# A helical minibinder on a Eubacteriales protein tyrosine phosphatase

The surface this binder covers on the Eubacteriales protein tyrosine phosphatase consists mostly of loops. One of them presents a run of hydrophobic side chains, and nearby lie a short helix and a patch of charged and polar groups. The binder is a three-helix minibinder of 63 residues. All structures and binding outcomes here come from prediction, with nothing measured.

Target sequence: MMRVVFVCTGNTCRSPMAEAIFRFYAKENGVKADVSSYGLFINPDECETRGQALIAVRKLNIPIRKKKSKVITEDVVKNADYVVTMTKKQKDALPYDNVFTFSELVGGGDIPDPYGLDQNAYDVTAFRLKLASQNLLNIISEKR

Starting binder, the first parent sequence: SEEVREALEREMVDLLMHDAGDPNAEPGTPEYEEALERVRKSIASPSNAYLLQRITREIAAAQ

In silico complex, binder last:
């Protein structure tokens, strides 16, 4: 079973969305994967999946549940096959050989944080994560 | 130490500014100061102790 871990800074927007979206497409394509998400550091004032992120993913007809934000640990990184960050700066904070940006794996550049913006920004981000996740799944499935 | 703490704050603010698409935001601007406030709260939170310990060790080792 392949273990894929998504990371953003706070684990409230991008990485929970990526987790739900990638898990959905892995199931749709019969790929067995253990999918999770974490943050580099948790904002104590906002420590769960944002409602706007839930809405954006559900608009794509993909199930997602609100979850409490979790901080990435060395054990999680070392046990993962792929640790996928949203930006280069986030990758630089995790100096391990199995850490990649989404862009390194599938192109498209850094994925900015929709936090503090309107619902449309979340919807656009979710759509970017949908395309990136579909491509990532193809790449990971081909590297057998 | 104060030097290590300042380096840690700078790294974490850089992460937040990069996230916001504003990697060149300067100290004193509202967006930078908001990010700095979040960073200081996060450093004080026990939820973040594991990552902060790792970064602190890396900064100390670079000296």
């Amino acid at each position: 079973m392949m273990r894929v871990v998504f990371v953003c800074t706070g684990n409230t927007c991008r990485s929970p969305m990526a987790e739900a979206i990638f898990r959905f497409y892995a199931k749709e394509n019969g790929v067995k994967a253990d999918v999770s998400s974490y943050g580099l550091f948790i904002n104590p004032d906002e420590c769960e999946t944002r409602g706007q992120a839930l809405i954006a993913v559900r608009k794509l007809n993909i199930p997602i549940r609100k979850k409490k934000s979790k901080v990435i640990t060395e054990d999680v990184v070392k046990n993962a096959d792929y640790v996928v960050t949203m930006t280069k700066k986030q990758k630089d904070a995790l100096p391990y050989d199995n850490v990649f940006t989404f862009s390194e794996l599938v192109g498209g550049g850094d994925i900015p944080d929709p936090y503090g913006l309107d619902q449309n920004a979340y919807d656009v981000t979710a759509f970017r994560l949908k395309l990136a996740s579909q491509n990532l799944l193809n790449i990971i499935s081909e590297k057998r | 130490s104060e030097e290590v703490r300042e380096a840690l704050e700078r790294e974490m603010v850089d992460l937040l500014m990069h996230d916001a698409g504003d990697p060149n935001a300067e100290p004193g601007t509202p967006e930078y100061e908001e990010a700095l406030e979040r960073v200081r709260k996060s450093i004080a939170s026990p939820s973040n102790a594991y990552l902060l310990q790792r970064i602190t060790r890396e900064i100390a080792a670079a000296q």

## The target's Leu40 to Asp45 loop and its flanks

The first mutant is R38W/R54V. Binder Arg38 rests against target Asn43, and binder Arg54 hydrogen-bonds to the backbone of target Ala93. The predicted grip on the target loosens sharply. No reliable complex emerges, and either substitution could be responsible.

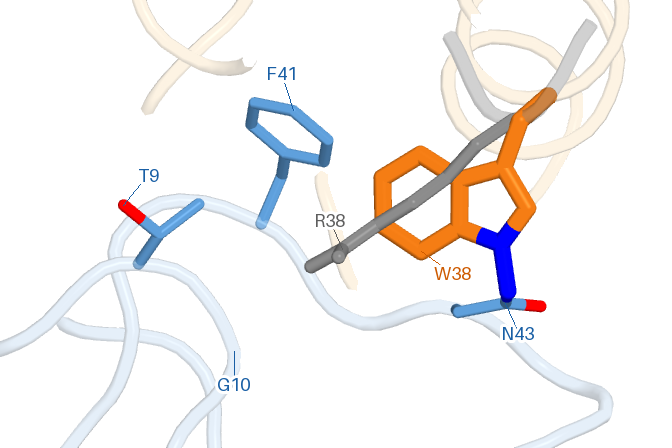
R38W near target Phe41 and Asn43, with the old side chain in gray, the new one in orange and target residues in blue. These views use one predicted model apiece and draw its polar contacts as dashes; the text follows the consensus of the predictions, so the two can differ.

S45M changes a binder loop serine that lies against target Pro44. This makes for a better predicted binder, and it becomes the parent sequence. Methionine keeps Pro44 and also reaches target Ile42, while binder Tyr50 gains a hydrogen bond to target Glu74. A longer, nonpolar side chain probably covers this hydrophobic stretch more fully.

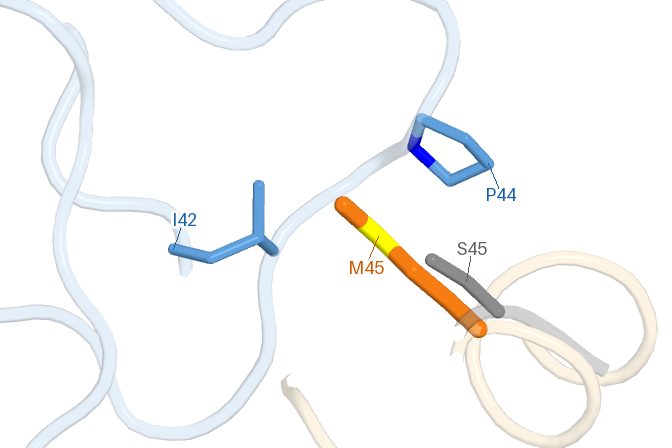
S45M beside target Ile42 and Pro44.

L15Y/L16I alters neighbours in the binder's first helix. Leu15 contacts target Leu40, Lys89 and Gln90, and Leu16 leans on target Phe41. The modelled interface is far poorer than the parent's, with no dependable placement. Tyrosine may be too bulky here, though the two effects cannot be separated.

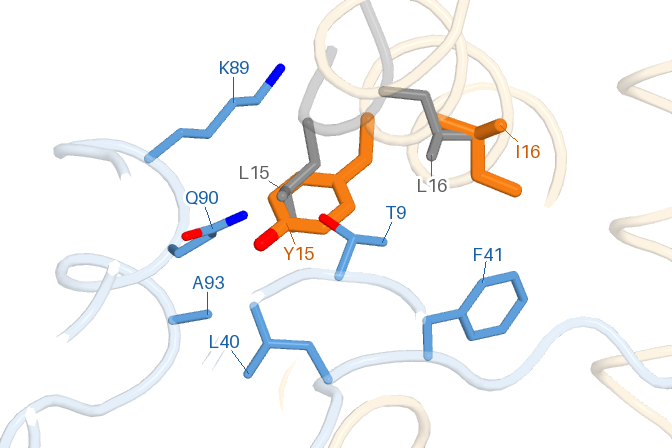
L15Y/L16I with target Leu40, Phe41, Lys89 and Gln90.

In S42Y/Y50K, the outgoing serine touches target Phe41 and hydrogen-bonds to the Ile42 backbone, while the outgoing tyrosine lies along target Thr73 and bonds to Glu74. Compared with the parent sequence, the mutant ranks far lower for predicted binding. Its position is uncertain, but crowding at 42 and the loss of a ring at 50 are both plausible causes.

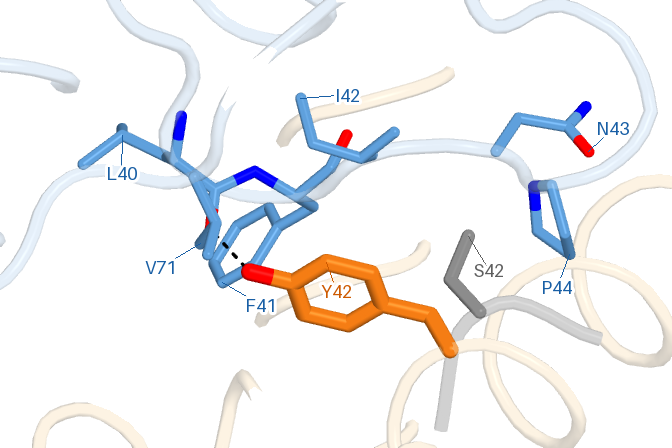
S42Y against the target loop from Leu40 to Pro44.

## The polar patch and the binder's third helix

D19F/E58Y replaces two binder acids. Asp19 forms a salt bridge with target Arg14 and hydrogen bonds with Thr9 and Gln90, and it meets the like-charged Asp113 backbone to backbone. Glu58 only grazes target Pro95. The computed hold becomes much weaker, and no convincing complex forms. Phenylalanine cannot make the aspartate's polar side-chain contacts, so I suspect D19F, although it is not tested alone.

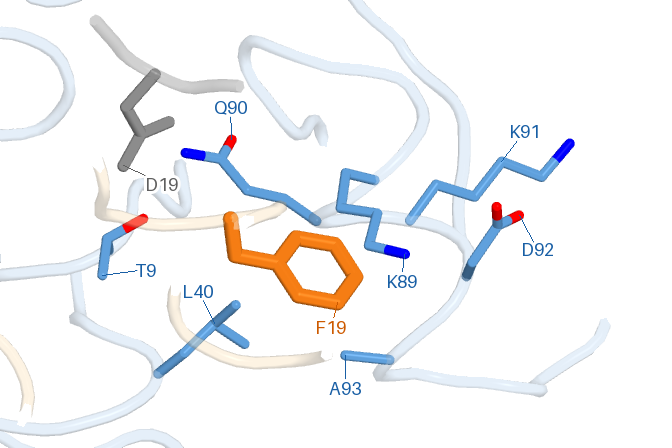
D19F, laid onto the earlier design's pose, near target Thr9, Leu40 and Gln90.

N48K/L51I involves binder Asn48, which sits against target Phe41 and Ile42 and hydrogen-bonds to the Ile42 backbone, and binder Leu51, which touches target Leu40. The pair yields a much worse predicted binder, without a settled orientation. Lysine may be a poor stand-in for the short amide, and isoleucine's branching could also disturb the fit.

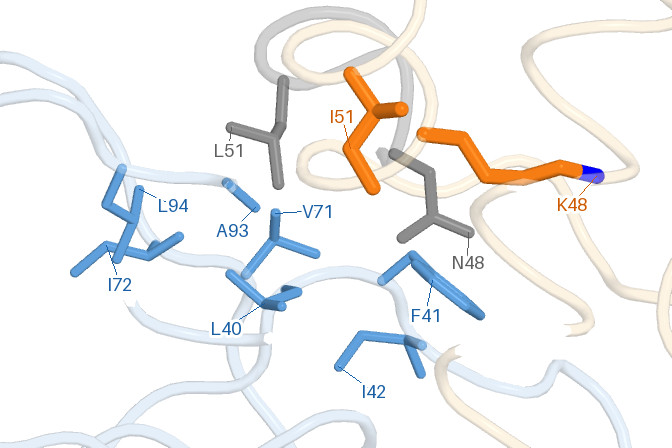
N48K/L51I, laid onto the earlier design's pose, with target Leu40, Phe41 and Ile42.

L15M changes only the binder leucine that meets target Leu40, Lys89 and Gln90. The predicted interface falls well below the parent's. Methionine retains Leu40 and Lys89 but not Gln90, and binder Tyr50 leaves target Thr73. These small shifts do not explain so large a drop.

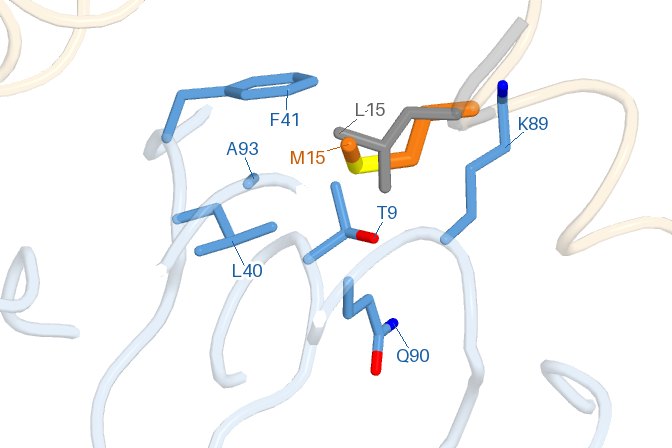
L15M among target Leu40, Phe41, Lys89 and Gln90.

R54Y replaces the third-helix arginine that bonds to the target's Ala93 backbone and rests on Pro95. Set against the parent sequence, it ranks far lower for modelled binding, with no trustworthy placement. Arginine's long, flexible reach to a backbone carbonyl is probably hard to reproduce with a rigid ring.

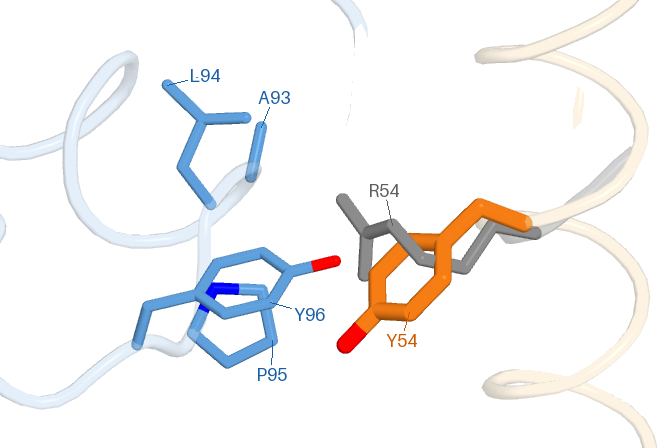
R54Y beside target Ala93, Leu94, Pro95 and Tyr96.

Y50H/R54W changes that same arginine together with binder Tyr50, the partner of target Thr73 and Glu74. The predicted grip slackens greatly, and the binder finds no clear seat. Histidine may contribute, but valine, tyrosine and tryptophan at 54 have now all accompanied large losses, consistent with a need for arginine.

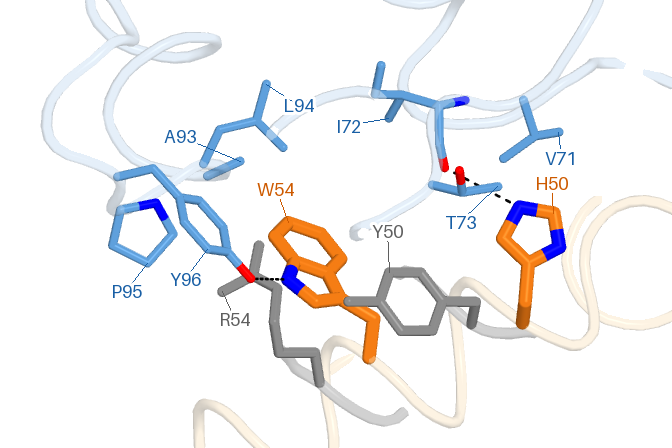
Y50H/R54W near target Ile72, Thr73, Ala93 and Pro95.

## Around target Phe41 and Ile42

M12I/L16Q alters two first-helix residues that both press on target Phe41. The result is a far worse predicted binder with no reliable docking. Shortening one side chain and making the other polar probably leaves the aromatic ring poorly covered.

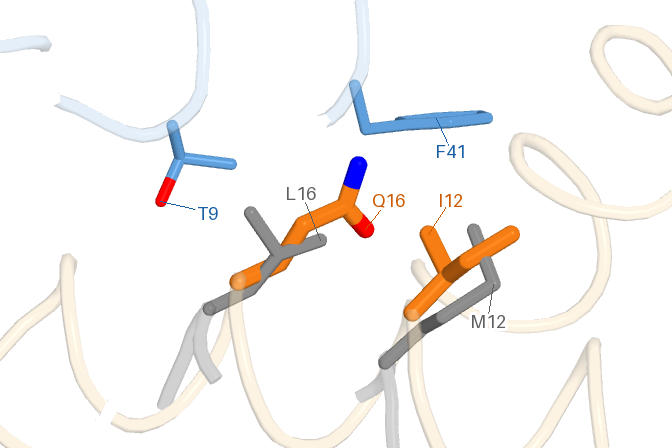
M12I/L16Q with target Thr9 and Phe41.

L15M/R38G combines a change at the binder leucine touching target Leu40, Lys89 and Gln90 with removal of the side chain touching Asn43. The computed interface is much worse than the parent's, and its geometry is unresolved. L15M already does poorly alone, so this says little about Arg38, although glycine tends to destabilize helices.

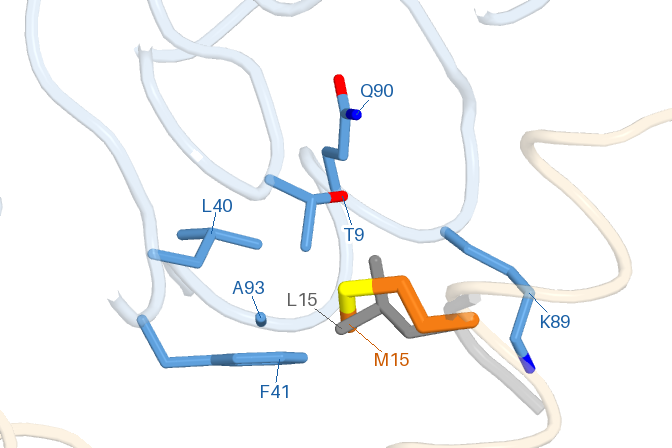
L15M, from the double mutant, near target Leu40, Lys89 and Gln90.

N48Y isolates the binder asparagine that contacts target Phe41 and bonds to the Ile42 backbone. It ranks far beneath the parent sequence for predicted binding and gives no credible complex. The ring could be too large, or the amide's hydrogen bond could be what is missing.

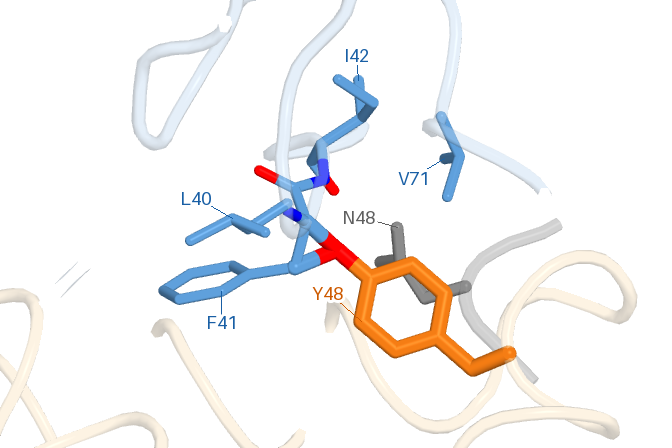
N48Y beside target Leu40, Phe41, Ile42 and Val71.

N48L puts a nonpolar residue of similar size in place of that hydrogen-bonding asparagine. The modelled hold weakens drastically, again without a dependable placement. Bulk alone is therefore an unlikely explanation. Lysine, tyrosine and leucine all lack the amide, suggesting that the target backbone needs a well-placed polar partner despite its hydrophobic surroundings.

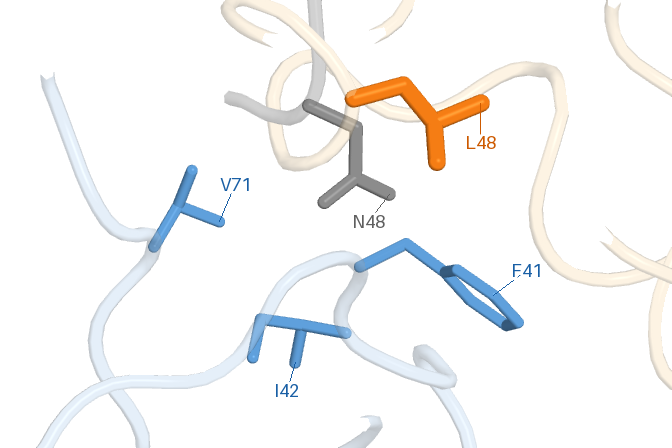
N48L beside target Phe41, Ile42 and Val71.

## The target's Thr87 to Gln90 segment and the Pro44 edge

In H18Y/K41I, binder His18 starts out against target Thr87 and Lys89, hydrogen-bonded to Asp110, while binder Lys41 lies on target Pro44 and forms a salt bridge with Asp45. Together the substitutions make for a better predicted binder, which becomes the parent sequence. Tyrosine keeps the histidine's partners, whereas isoleucine only brushes Pro44 and Asp45, so the salt bridge appears dispensable.

Elsewhere, binder Leu15 gains Phe41, and Tyr50 gains Ile72 and Leu94. Binder Asp19 and Ser42 lose their hydrogen bonds to the target backbone, and Met45 loses Ile42. The gain may reflect this resettling and cannot be assigned to either substitution.

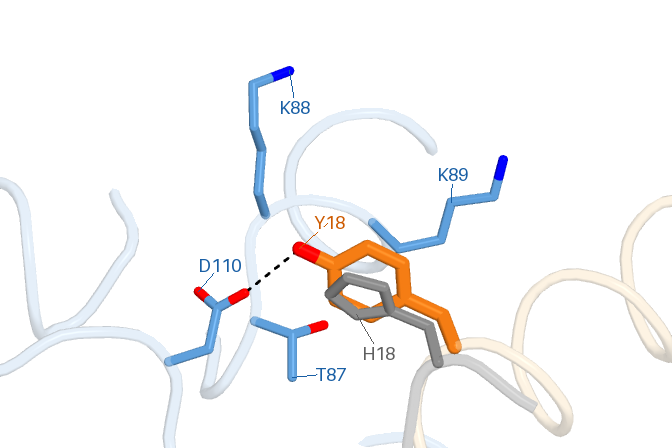
H18Y with target Thr87, Lys88, Lys89 and Asp110.

L15I/I41M changes binder Leu15, now touching target Leu40, Phe41, Lys89 and Gln90, and Ile41, which skims target Pro44 and Asp45. The predicted interface improves on the parent's, and both substitutions are carried forward. Ile15 contacts target Thr9, Leu40 and Phe41, Met41 settles onto Pro44, and binder Ser42 recovers its bond to the Ile42 backbone. Either substitution could supply the gain. Since Ile15 also gives up Gln90, shape may matter more at this position than that particular contact.

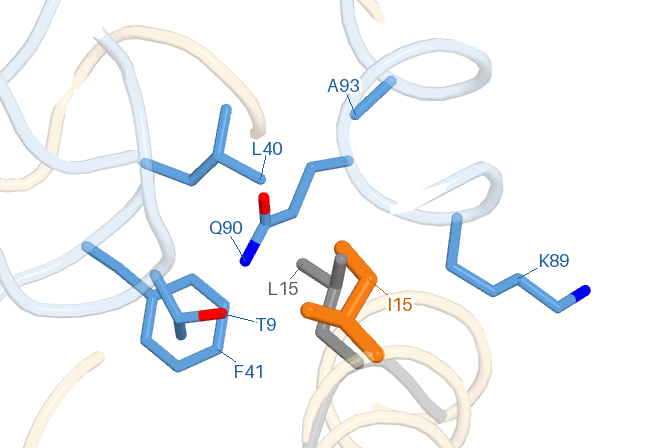
L15I among target Thr9, Leu40, Phe41, Lys89 and Gln90.

S42A/S47P replaces binder Ser42, bonded to the target's Ile42 backbone, and binder Ser47, a loop residue just within reach of target Val71. The mutant ranks below the parent sequence for predicted binding and is not kept. Alanine makes only glancing contact with target Phe41, Ile42 and Asn43, and proline remains marginal at Val71. The missing hydroxyl may matter, but an earlier mutant improved while losing that bond, and proline could also strain the loop.

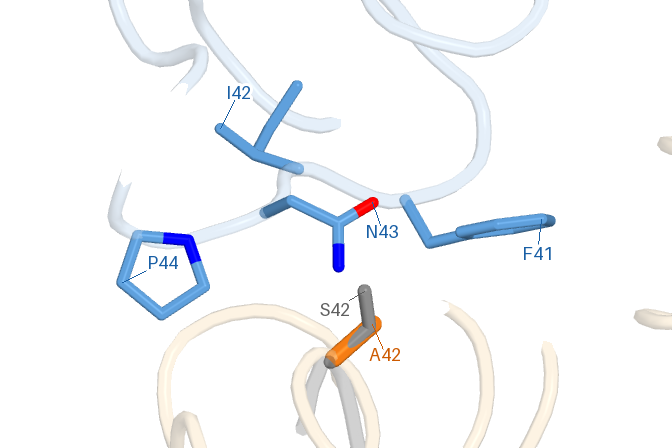
S42A beside target Phe41, Ile42, Asn43 and Pro44.

## What the target's surface favors

The best design overall carries L15I/H18Y/K41M/S45M. It has a confidently modelled interface and is predicted to bind far better than the starting design.

Its sequence: SEEVREALEREMVDILMYDAGDPNAEPGTPEYEEALERVRMSIAMPSNAYLLQRITREIAAAQ

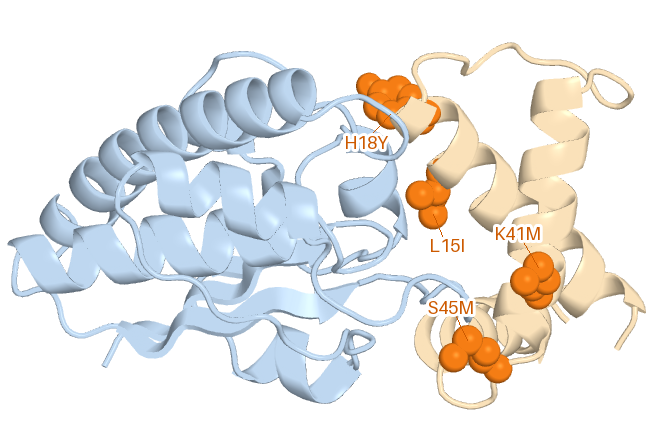
The final complex, with the target in pale blue, the binder in pale orange and side chains that differ from the start as orange spheres.

The predictions favor nonpolar cover for the target's hydrophobic loop. Binder Met12, Ile15, Leu16 and Leu51 surround target Phe41, and Met41 and Met45 lie on Pro44. Binder Tyr50 adds aromatic packing against target Ile72 and Leu94. Of the substitutions retained, only S45M shows its benefit in isolation.

They also favor specific polar partners. Binder Asn48 and, less certainly, Ser42 serve the target's Ile42 backbone, and Arg54 serves that of Ala93. Binder Asp19 engages target Arg14, Thr9 and Gln90, Tyr18 bonds to Asp110, and Arg57 pairs with Glu74.

The clearest things to avoid are tyrosine or leucine at binder position 48, tyrosine at 54 and methionine at 15. Paired substitutions also caution against rings at 15, 19 and 42 and a polar residue at 16. Overall, the models favor extending hydrophobic contact near Pro44 while preserving the side chains that hydrogen-bond to the target's backbone.